Antibody variants against an acyl carrier protein

The target is an acyl carrier protein from Ignavibacteriota, possibly a single domain of it: MSEQKYSDLIRNFIVDNFLFGDDSQLKNDTPLFEKGIIDSTGVLELVSFIEENYKITILDDELVQDNFSSISSIEKFLQNKLNNKNS

Its modelled site spans helices and loops, mixing hydrophobic side chains with polar and charged ones. The binder is an antibody Fv that starts as: VH: EVQLVESGGGLVKPGGSLRLSCAASGFTYRTPYEHWVRQTPEKRLEWVATIRTPGGYTYFPDSVKGRFTISRDNAKNSLYLQMNSLRAEDTAVYYCARPGPLPDGGFTPGMGVWGQGTTVTVSS VL: DIVMTQTPLSLSVTPGQPASISCKSSQRLGLLGGGNSVNWYLQKPGQSPQLLIYYVSNRLSGVPDRFSGSGSGTDFTLKISRVEAEDVGVYYCMQSGLLPYTFGGGTKVEIK

Computed backbone of the complex, before any changes:
């Protein structure tokens, strides 16, 4: 599964649910929490979306900035998580 | 540039209800989160409610959960707080607040823009 | 709930002198924001709170550069390099990393 496919799904979810369809300022490395795009009220929705669409369970200790601070971070986390599932 | 104006405050007896409104005017923008925050007579600031747009999910601290509801009218660009079963400890100045736009995209985290407040007094 | 403890409760400052306000959280502030979801507000007399600093150290546009924020972990600081008469009011820290959002108890800054 390509890295671009993960990025597309996550990007579209963020744009639709937090940016009202306006992706003009959203880059893959945009810091989602520092820029106020996603906060503690919205993160559970993002996690739920990922778990449902990728059929994985995100553990409490995986909910950290290294994994979720940007689209790029989420893409890298998902790539690693899904590769381990297939091994 | 955006102005938030609260209304609907007043004097109400314990057990009563009150509905607060917050209208946005001036330079308006869509925001993913809108909040109510209250300031007690002791000058403590307490978060009271959040609504996320467009999903409409709502969040409350335990102190008001089940008694307060938050809603939004997108056509009127207005935010509402319905307060039921009011108690003396709900006496406060109520502010609406929202993230402010950042020049390079995104929003200020938390409460970047505040209204002027509306006073709620719960007293017998 | 995360308790945000501000010290001092009040501060009387000679004009032109520095001021420093501490905000300590009872635990680390949500790992998703790197523990940095701390914001600082000023409430001038008779006014609503206004944002000064967001995400520990980012100054909001229009806020004078004499205001600075710093900190990490559980310890956060707001500094005013030279206090001016317009800086009088009550300063609050606020964490937006974990629900419920919580504010510090406030620090009153006065000119002596």
């Amino acid at each position: 599964m390509s890295e671009q496919k993960y990025s597309d799904l996550i990007r579209n979810f963020i744009v639709d649910n937090f940016l009202f369809g306006d992706d003009s300022q959203l880059k893959n490395d945009t810091p989602l929490f520092e820029k106020g795009i996603i906060d503690s009220t919205g993160v559970l929705e993002l996690v739920s979306f990922i778990e449902e669409n990728y059929k994985i369970t995100i553990l409490d200790d995986e909910l950290v900035q290294d994994n979720f601070s940007s689209i790029s971070s989420i893409e890298k986390f998902l790539q690693n998580k899904l590769n381990n599932k297939n091994s | 540039e955006v102005q938030l104006v609260e209304s609907g405050g007043g004097l109400v007896k314990p057990g009563g209800s009150l509905r607060l409104s917050c209208a946005a005017s001036g330079f308006t923008y869509r925001t993913p989160y809108e909040h109510w925050v209250r300031q007690t007579p002791e000058k403590r600031l307490e978060w009271v409610a959040t609504i996320r747009t467009p999903g409409g999910y709502t969040y409350f601290p335990d102190s008001v959960k089940g008694r307060f509801t938050i809603s939004r009218d997108n056509a009127k660009n207005s935010l509402y707080l319905q307060m039921n079963s009011l108690r003396a400890e709900d006496t406060a100045v109520y502010y609406c607040a929202r993230p402010g736009p950042l020049p390079d995209g995104g929003f200020t985290p938390g409460m970047g823009v505040w209204g002027q407040g509306t006073t709620v007094t719960v007293s017998s | 709930d995360i308790v945000m403890t501000q010290t001092p409760l009040s501060l009387s400052v000679t004009p032109g002198q520095p001021a420093s306000i501490s905000c300590k959280s009872s635990q680390r502030l949500g790992l998703l924001g790197g523990g940095n979801s701390v914001n600082w507000y000023l409430q001038k007399p008779g006014q609503s709170p206004q944002l000064l600093i967001y995400y520990v150290s980012n100054r909001l546009s229009g806020v004078p550069d004499r205001f600075s924020g710093s900190g990490s972990g559980t310890d956060f600081t707001l500094k005013i390099s030279r206090v001016e008469a317009e800086d009088v009011g009550v300063y609050y820290c606020m964490q937006s990393g974990l629900l419920p959002y919580t504010f510090g108890g406030g620090t009153k800054v006065e000119i002596k």

Numbering runs sequentially along each chain, and binder residues are marked heavy or light. All structures and binding changes are computed predictions, not measurements. Each trial edits the baseline, the best design so far.

1. Heavy Y33 rests against target F18 and D39 and hydrogen-bonds to the backbone of I37 and D39. Heavy R52 contacts target N17 and F18 and forms a salt bridge with E45. Could heavy Y33→K with R52→I boost affinity? No, predicted binding falls sharply. The model cannot place the variant reliably. Losing an aromatic ring and a charge pair is a plausible cause, but their shares are unknown.

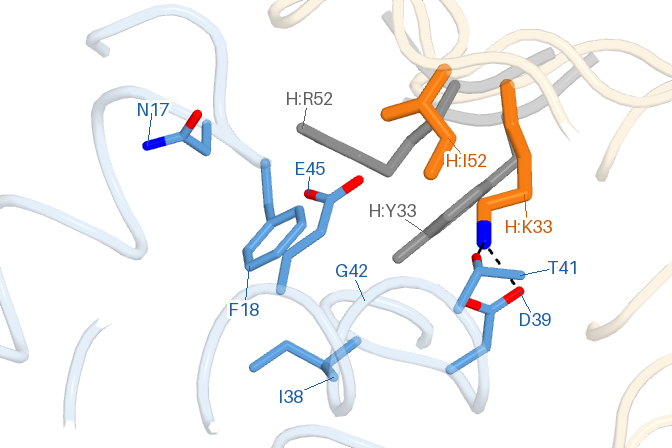
Heavy Y33→K and R52→I near target N17, F18, D39 and E45, with old side chains gray, new ones orange and target residues blue. Only one of the repeated predictions is pictured each time, with dashes for its possible hydrogen bonds; some don't hold up in repeat predictions, and the text doesn't count them.

2. Heavy F107 makes backbone hydrogen bonds with target K35 and G36, and light Y55 lies against target E34. Is heavy F107→Y with light Y55→H likely to make the binder stickier? No, predicted binding is about unchanged. Heavy Y107 keeps the bond to target K35, probably because it needs only backbone atoms, while light H55 grazes target F33.

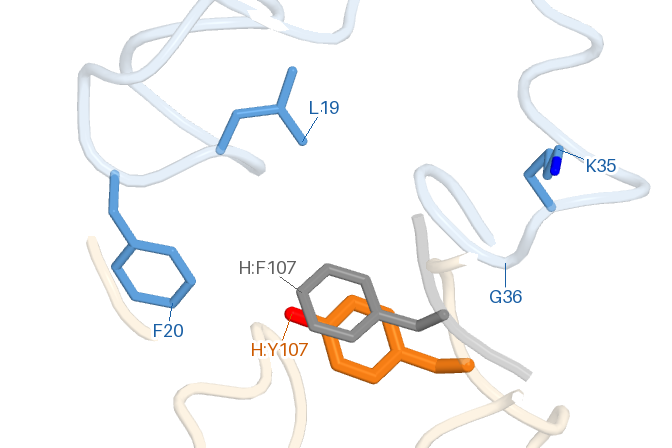
Heavy F107→Y near target L19, F20, K35 and G36.

3. Heavy P54 sits against target N17 and F20. Is heavy P54→I deleterious to binding? No, it is predicted to be neutral. Isoleucine keeps both contacts and adds target F18, so either nonpolar side chain seems to fit.

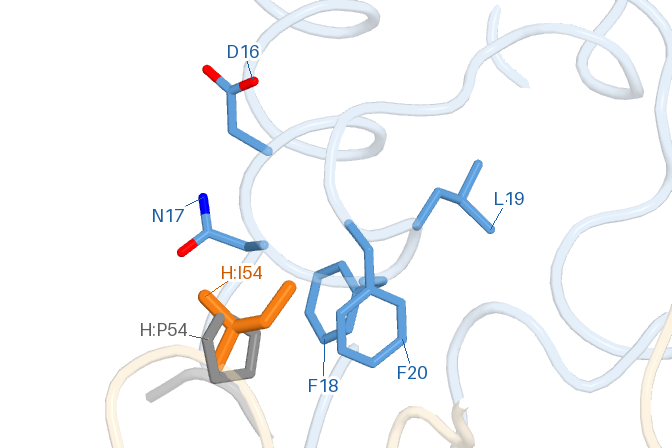
Heavy P54→I near target N17, F18 and F20.

4. Heavy R30 lies along target F20 and hydrogen-bonds to its backbone. Is heavy R30→V worth synthesizing for tighter binding? No, it is predicted to bind worse. No dependable pose emerges, but valine presumably lacks the reach, and its side chain cannot donate a hydrogen bond.

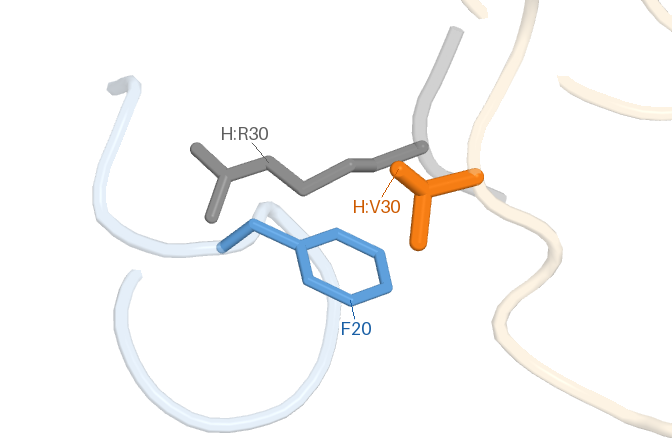
Heavy R30→V near target F20.

5. Heavy Y33 touches target F18 and D39 and bonds to the target backbone. Could heavy Y33→F boost affinity? No, predicted binding stays level. The ring keeps only its contact with target D39, suggesting that the hydroxyl and its hydrogen bonds are dispensable.

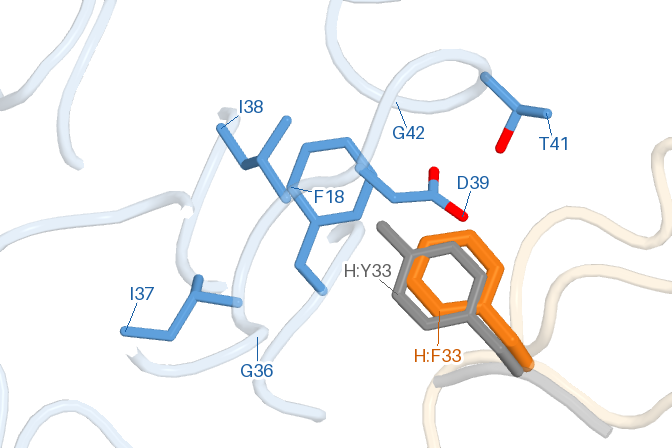
Heavy Y33→F near target F18, I37 and D39.

6. Light L99 leans on target T41. Is light L99→E likely to make the binder stickier? No, little change is expected. Glutamate also meets T41, perhaps through its carbon stem, so this contact apparently does not require leucine.

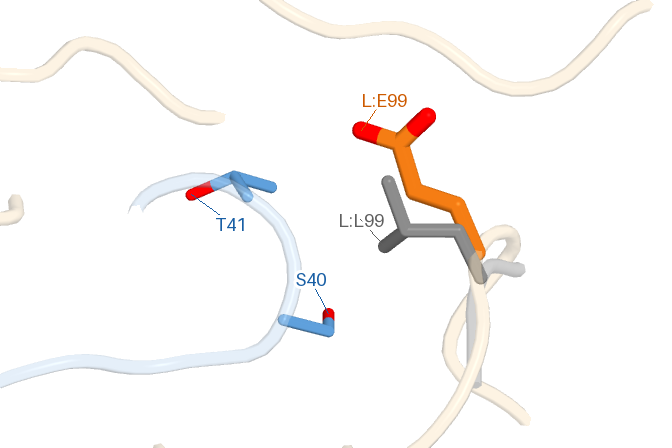
Light L99→E near target S40 and T41.

7. Light G33 only brushes target F33 and Q65. Is light G33→Y deleterious? No, its modelled effect is neutral. Its backbone now bonds to target Q65 while light G34 loses such a bond, which may be an even trade.

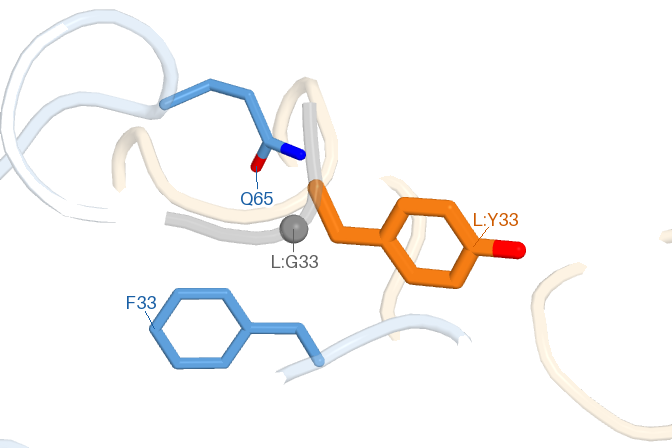
Light G33→Y near target F33 and Q65.

8. Heavy T50 grazes target T41, while heavy Y59 rests on T41 and hydrogen-bonds to target E45. Is heavy T50→P with Y59→N worth making for tighter binding? Probably not; predicted binding looks unchanged. Heavy N59 merely skims target L44, but heavy P50 takes up the T41 contact, possibly compensating.

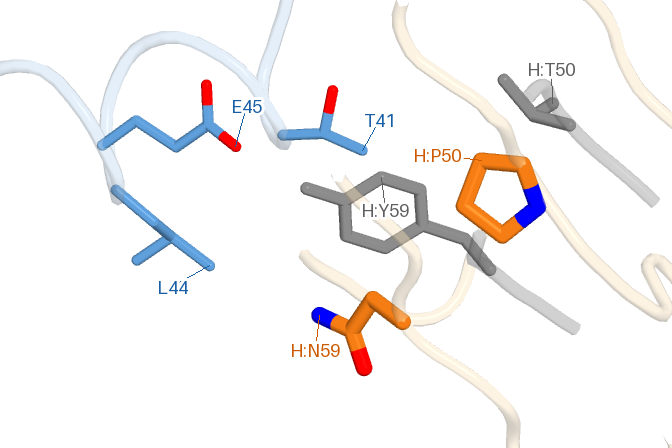
Heavy T50→P and Y59→N near target T41, L44 and E45.

9. Heavy P32 sits against target F18, and light S96 just reaches target S40. Could heavy P32→N with light S96→L boost affinity? No, the pair is predicted to reduce it. With no trustworthy pose, the cause is uncertain: polar asparagine may suit the aromatic ring poorly, or leucine may crowd its surroundings.

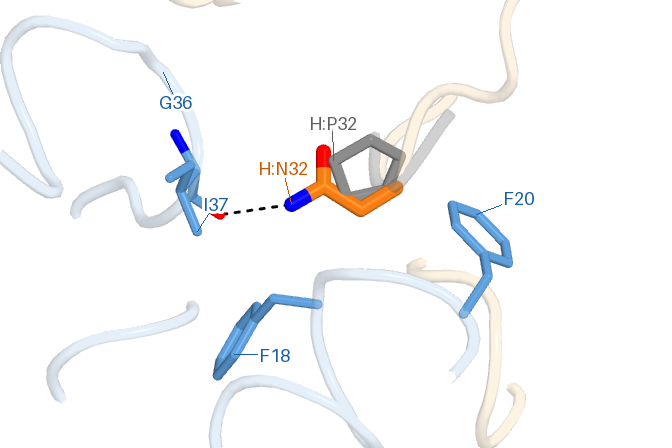
Heavy P32→N near target F18, F20, G36 and I37.

10. Light G97 brushes target S40, and light Y101 hydrogen-bonds to target D39 and S40. Is light G97→H with Y101→T likely to make the binder stickier? No, computed binding is about the same. Histidine still only brushes S40, and threonine makes no lasting contact, so the tyrosine's bonds appear nonessential. The starting design remains the baseline.

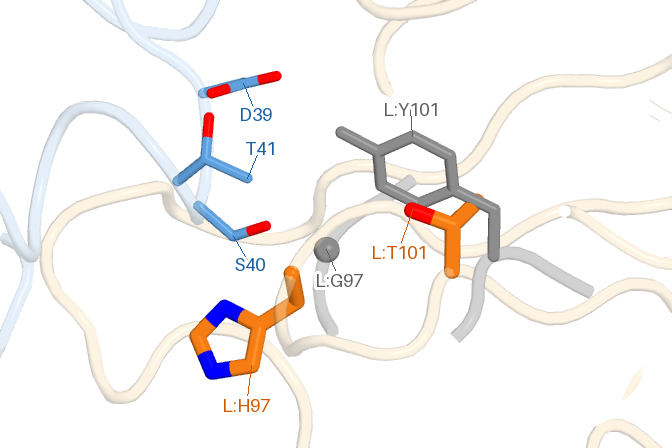
Light G97→H and Y101→T near target D39, S40 and T41.

11. Heavy G105, in CDR-H3, scarcely meets target Q25 and K35. Is heavy G105→F deleterious? No, it is predicted to be advantageous, and it joins the baseline. The ring settles against target L19, Q25, T30 and I37, probably covering a largely nonpolar patch that glycine leaves open.

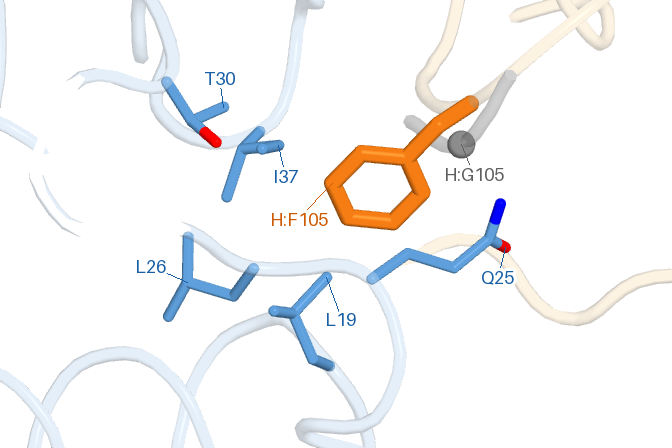
Heavy G105→F near target L19, Q25, T30 and I37.

12. Heavy P54 contacts target N17 and F20, and heavy G106 grazes target K35. Is heavy P54→I with G106→F worth synthesizing for tighter binding? Yes, predicted binding improves, and both edits carry forward. Heavy I54 keeps proline's contacts. Heavy F106 lies against target L19, Q25, L26, T30, K35 and I37, leaving heavy F105 with only Q25. Since heavy P54→I alone is neutral on the earlier baseline, the new ring's broader coverage is the likelier cause.

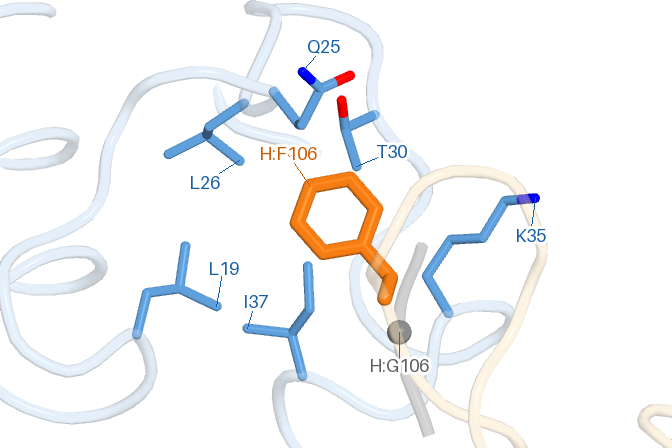
Heavy G106→F near target L19, Q25, L26, T30, K35 and I37.

13. Light G35 just reaches target Q65. Could light G35→S boost affinity? No, predicted binding stays level, and the baseline stands. Serine finds no steady partner on the target, so its hydroxyl probably adds little.

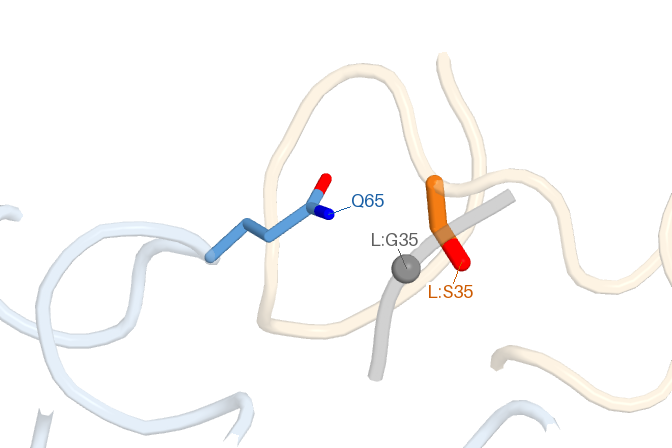
Light G35→S near target Q65.

14. Heavy G55 has no lasting target contact, while heavy Y59 touches target T41 and bonds to E45. Is heavy G55→R with Y59→H likely to make the binder stickier? Yes, it is predicted to be stickier, and both edits enter the baseline. Heavy R55 hydrogen-bonds to target N17, and heavy H59 keeps T41 but loses the E45 bond. Arginine's long reach may explain the gain, though neither edit is tested alone.

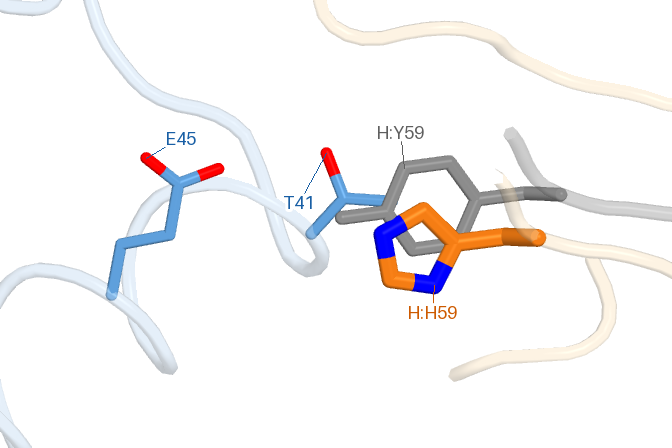
Heavy Y59→H near target T41 and E45.

15. Heavy T108 skims target G36, and light N36 makes no stable contact. Is heavy T108→I with light N36→S deleterious? Yes, predicted binding weakens, so neither is kept. Isoleucine has no steady target partner, and serine only grazes target Q65. Elsewhere, packing is lost between heavy P32 and target F18, heavy R52 and target E45, and light L32 and target L63, hinting that the loops shift.

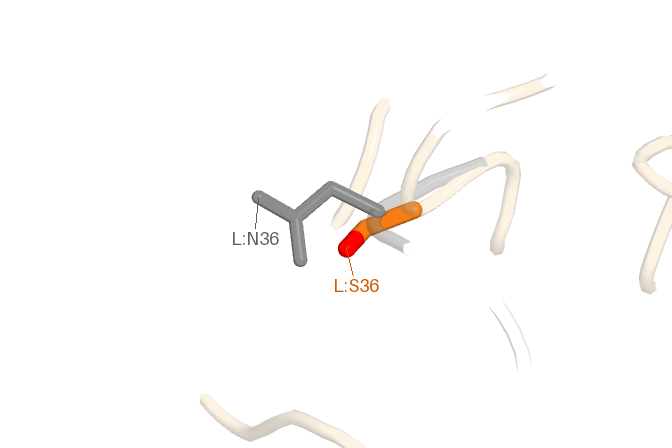
Light N36→S, with no target residue close enough to be drawn.

The best design comes from trial 14 and carries heavy P54→I, G55→R, Y59→H, G105→F and G106→F. It is predicted to bind far better than the start, with moderate confidence in its modelled interface. Its sequence is: VH: EVQLVESGGGLVKPGGSLRLSCAASGFTYRTPYEHWVRQTPEKRLEWVATIRTIRGYTHFPDSVKGRFTISRDNAKNSLYLQMNSLRAEDTAVYYCARPGPLPDFFFTPGMGVWGQGTTVTVSS VL: DIVMTQTPLSLSVTPGQPASISCKSSQRLGLLGGGNSVNWYLQKPGQSPQLLIYYVSNRLSGVPDRFSGSGSGTDFTLKISRVEAEDVGVYYCMQSGLLPYTFGGGTKVEIK

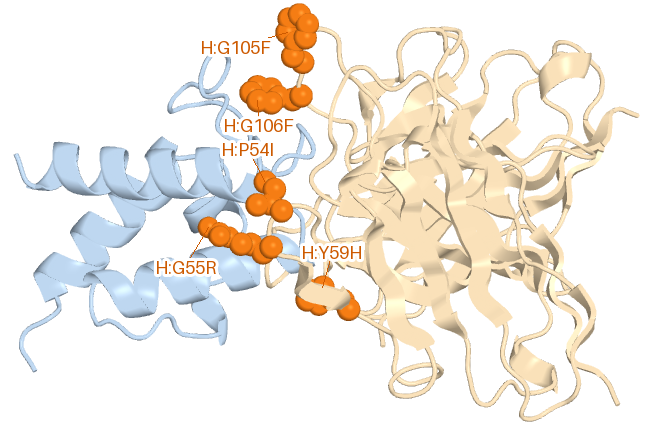
The final complex, with the target pale blue, the binder pale orange and side chains that differ from the start as orange spheres.

The predictions favor large aromatic side chains at heavy 105 and 106, over the target patch around L19, Q25, T30 and I37. They also favor keeping heavy R30, P32 and a ring at heavy 33 near target F18, F20 and D39, with a nonpolar residue at heavy 54. Around this packing, the best model pairs heavy R52 with target E45, heavy R55 with target N17 and heavy D104 with target K35, although no trial isolates those pairs.

The light chain tolerates several substitutions without predicted gain. The changes to avoid are valine at heavy 30 and the combinations heavy Y33→K with R52→I, heavy P32→N with light S96→L, and heavy T108→I with light N36→S.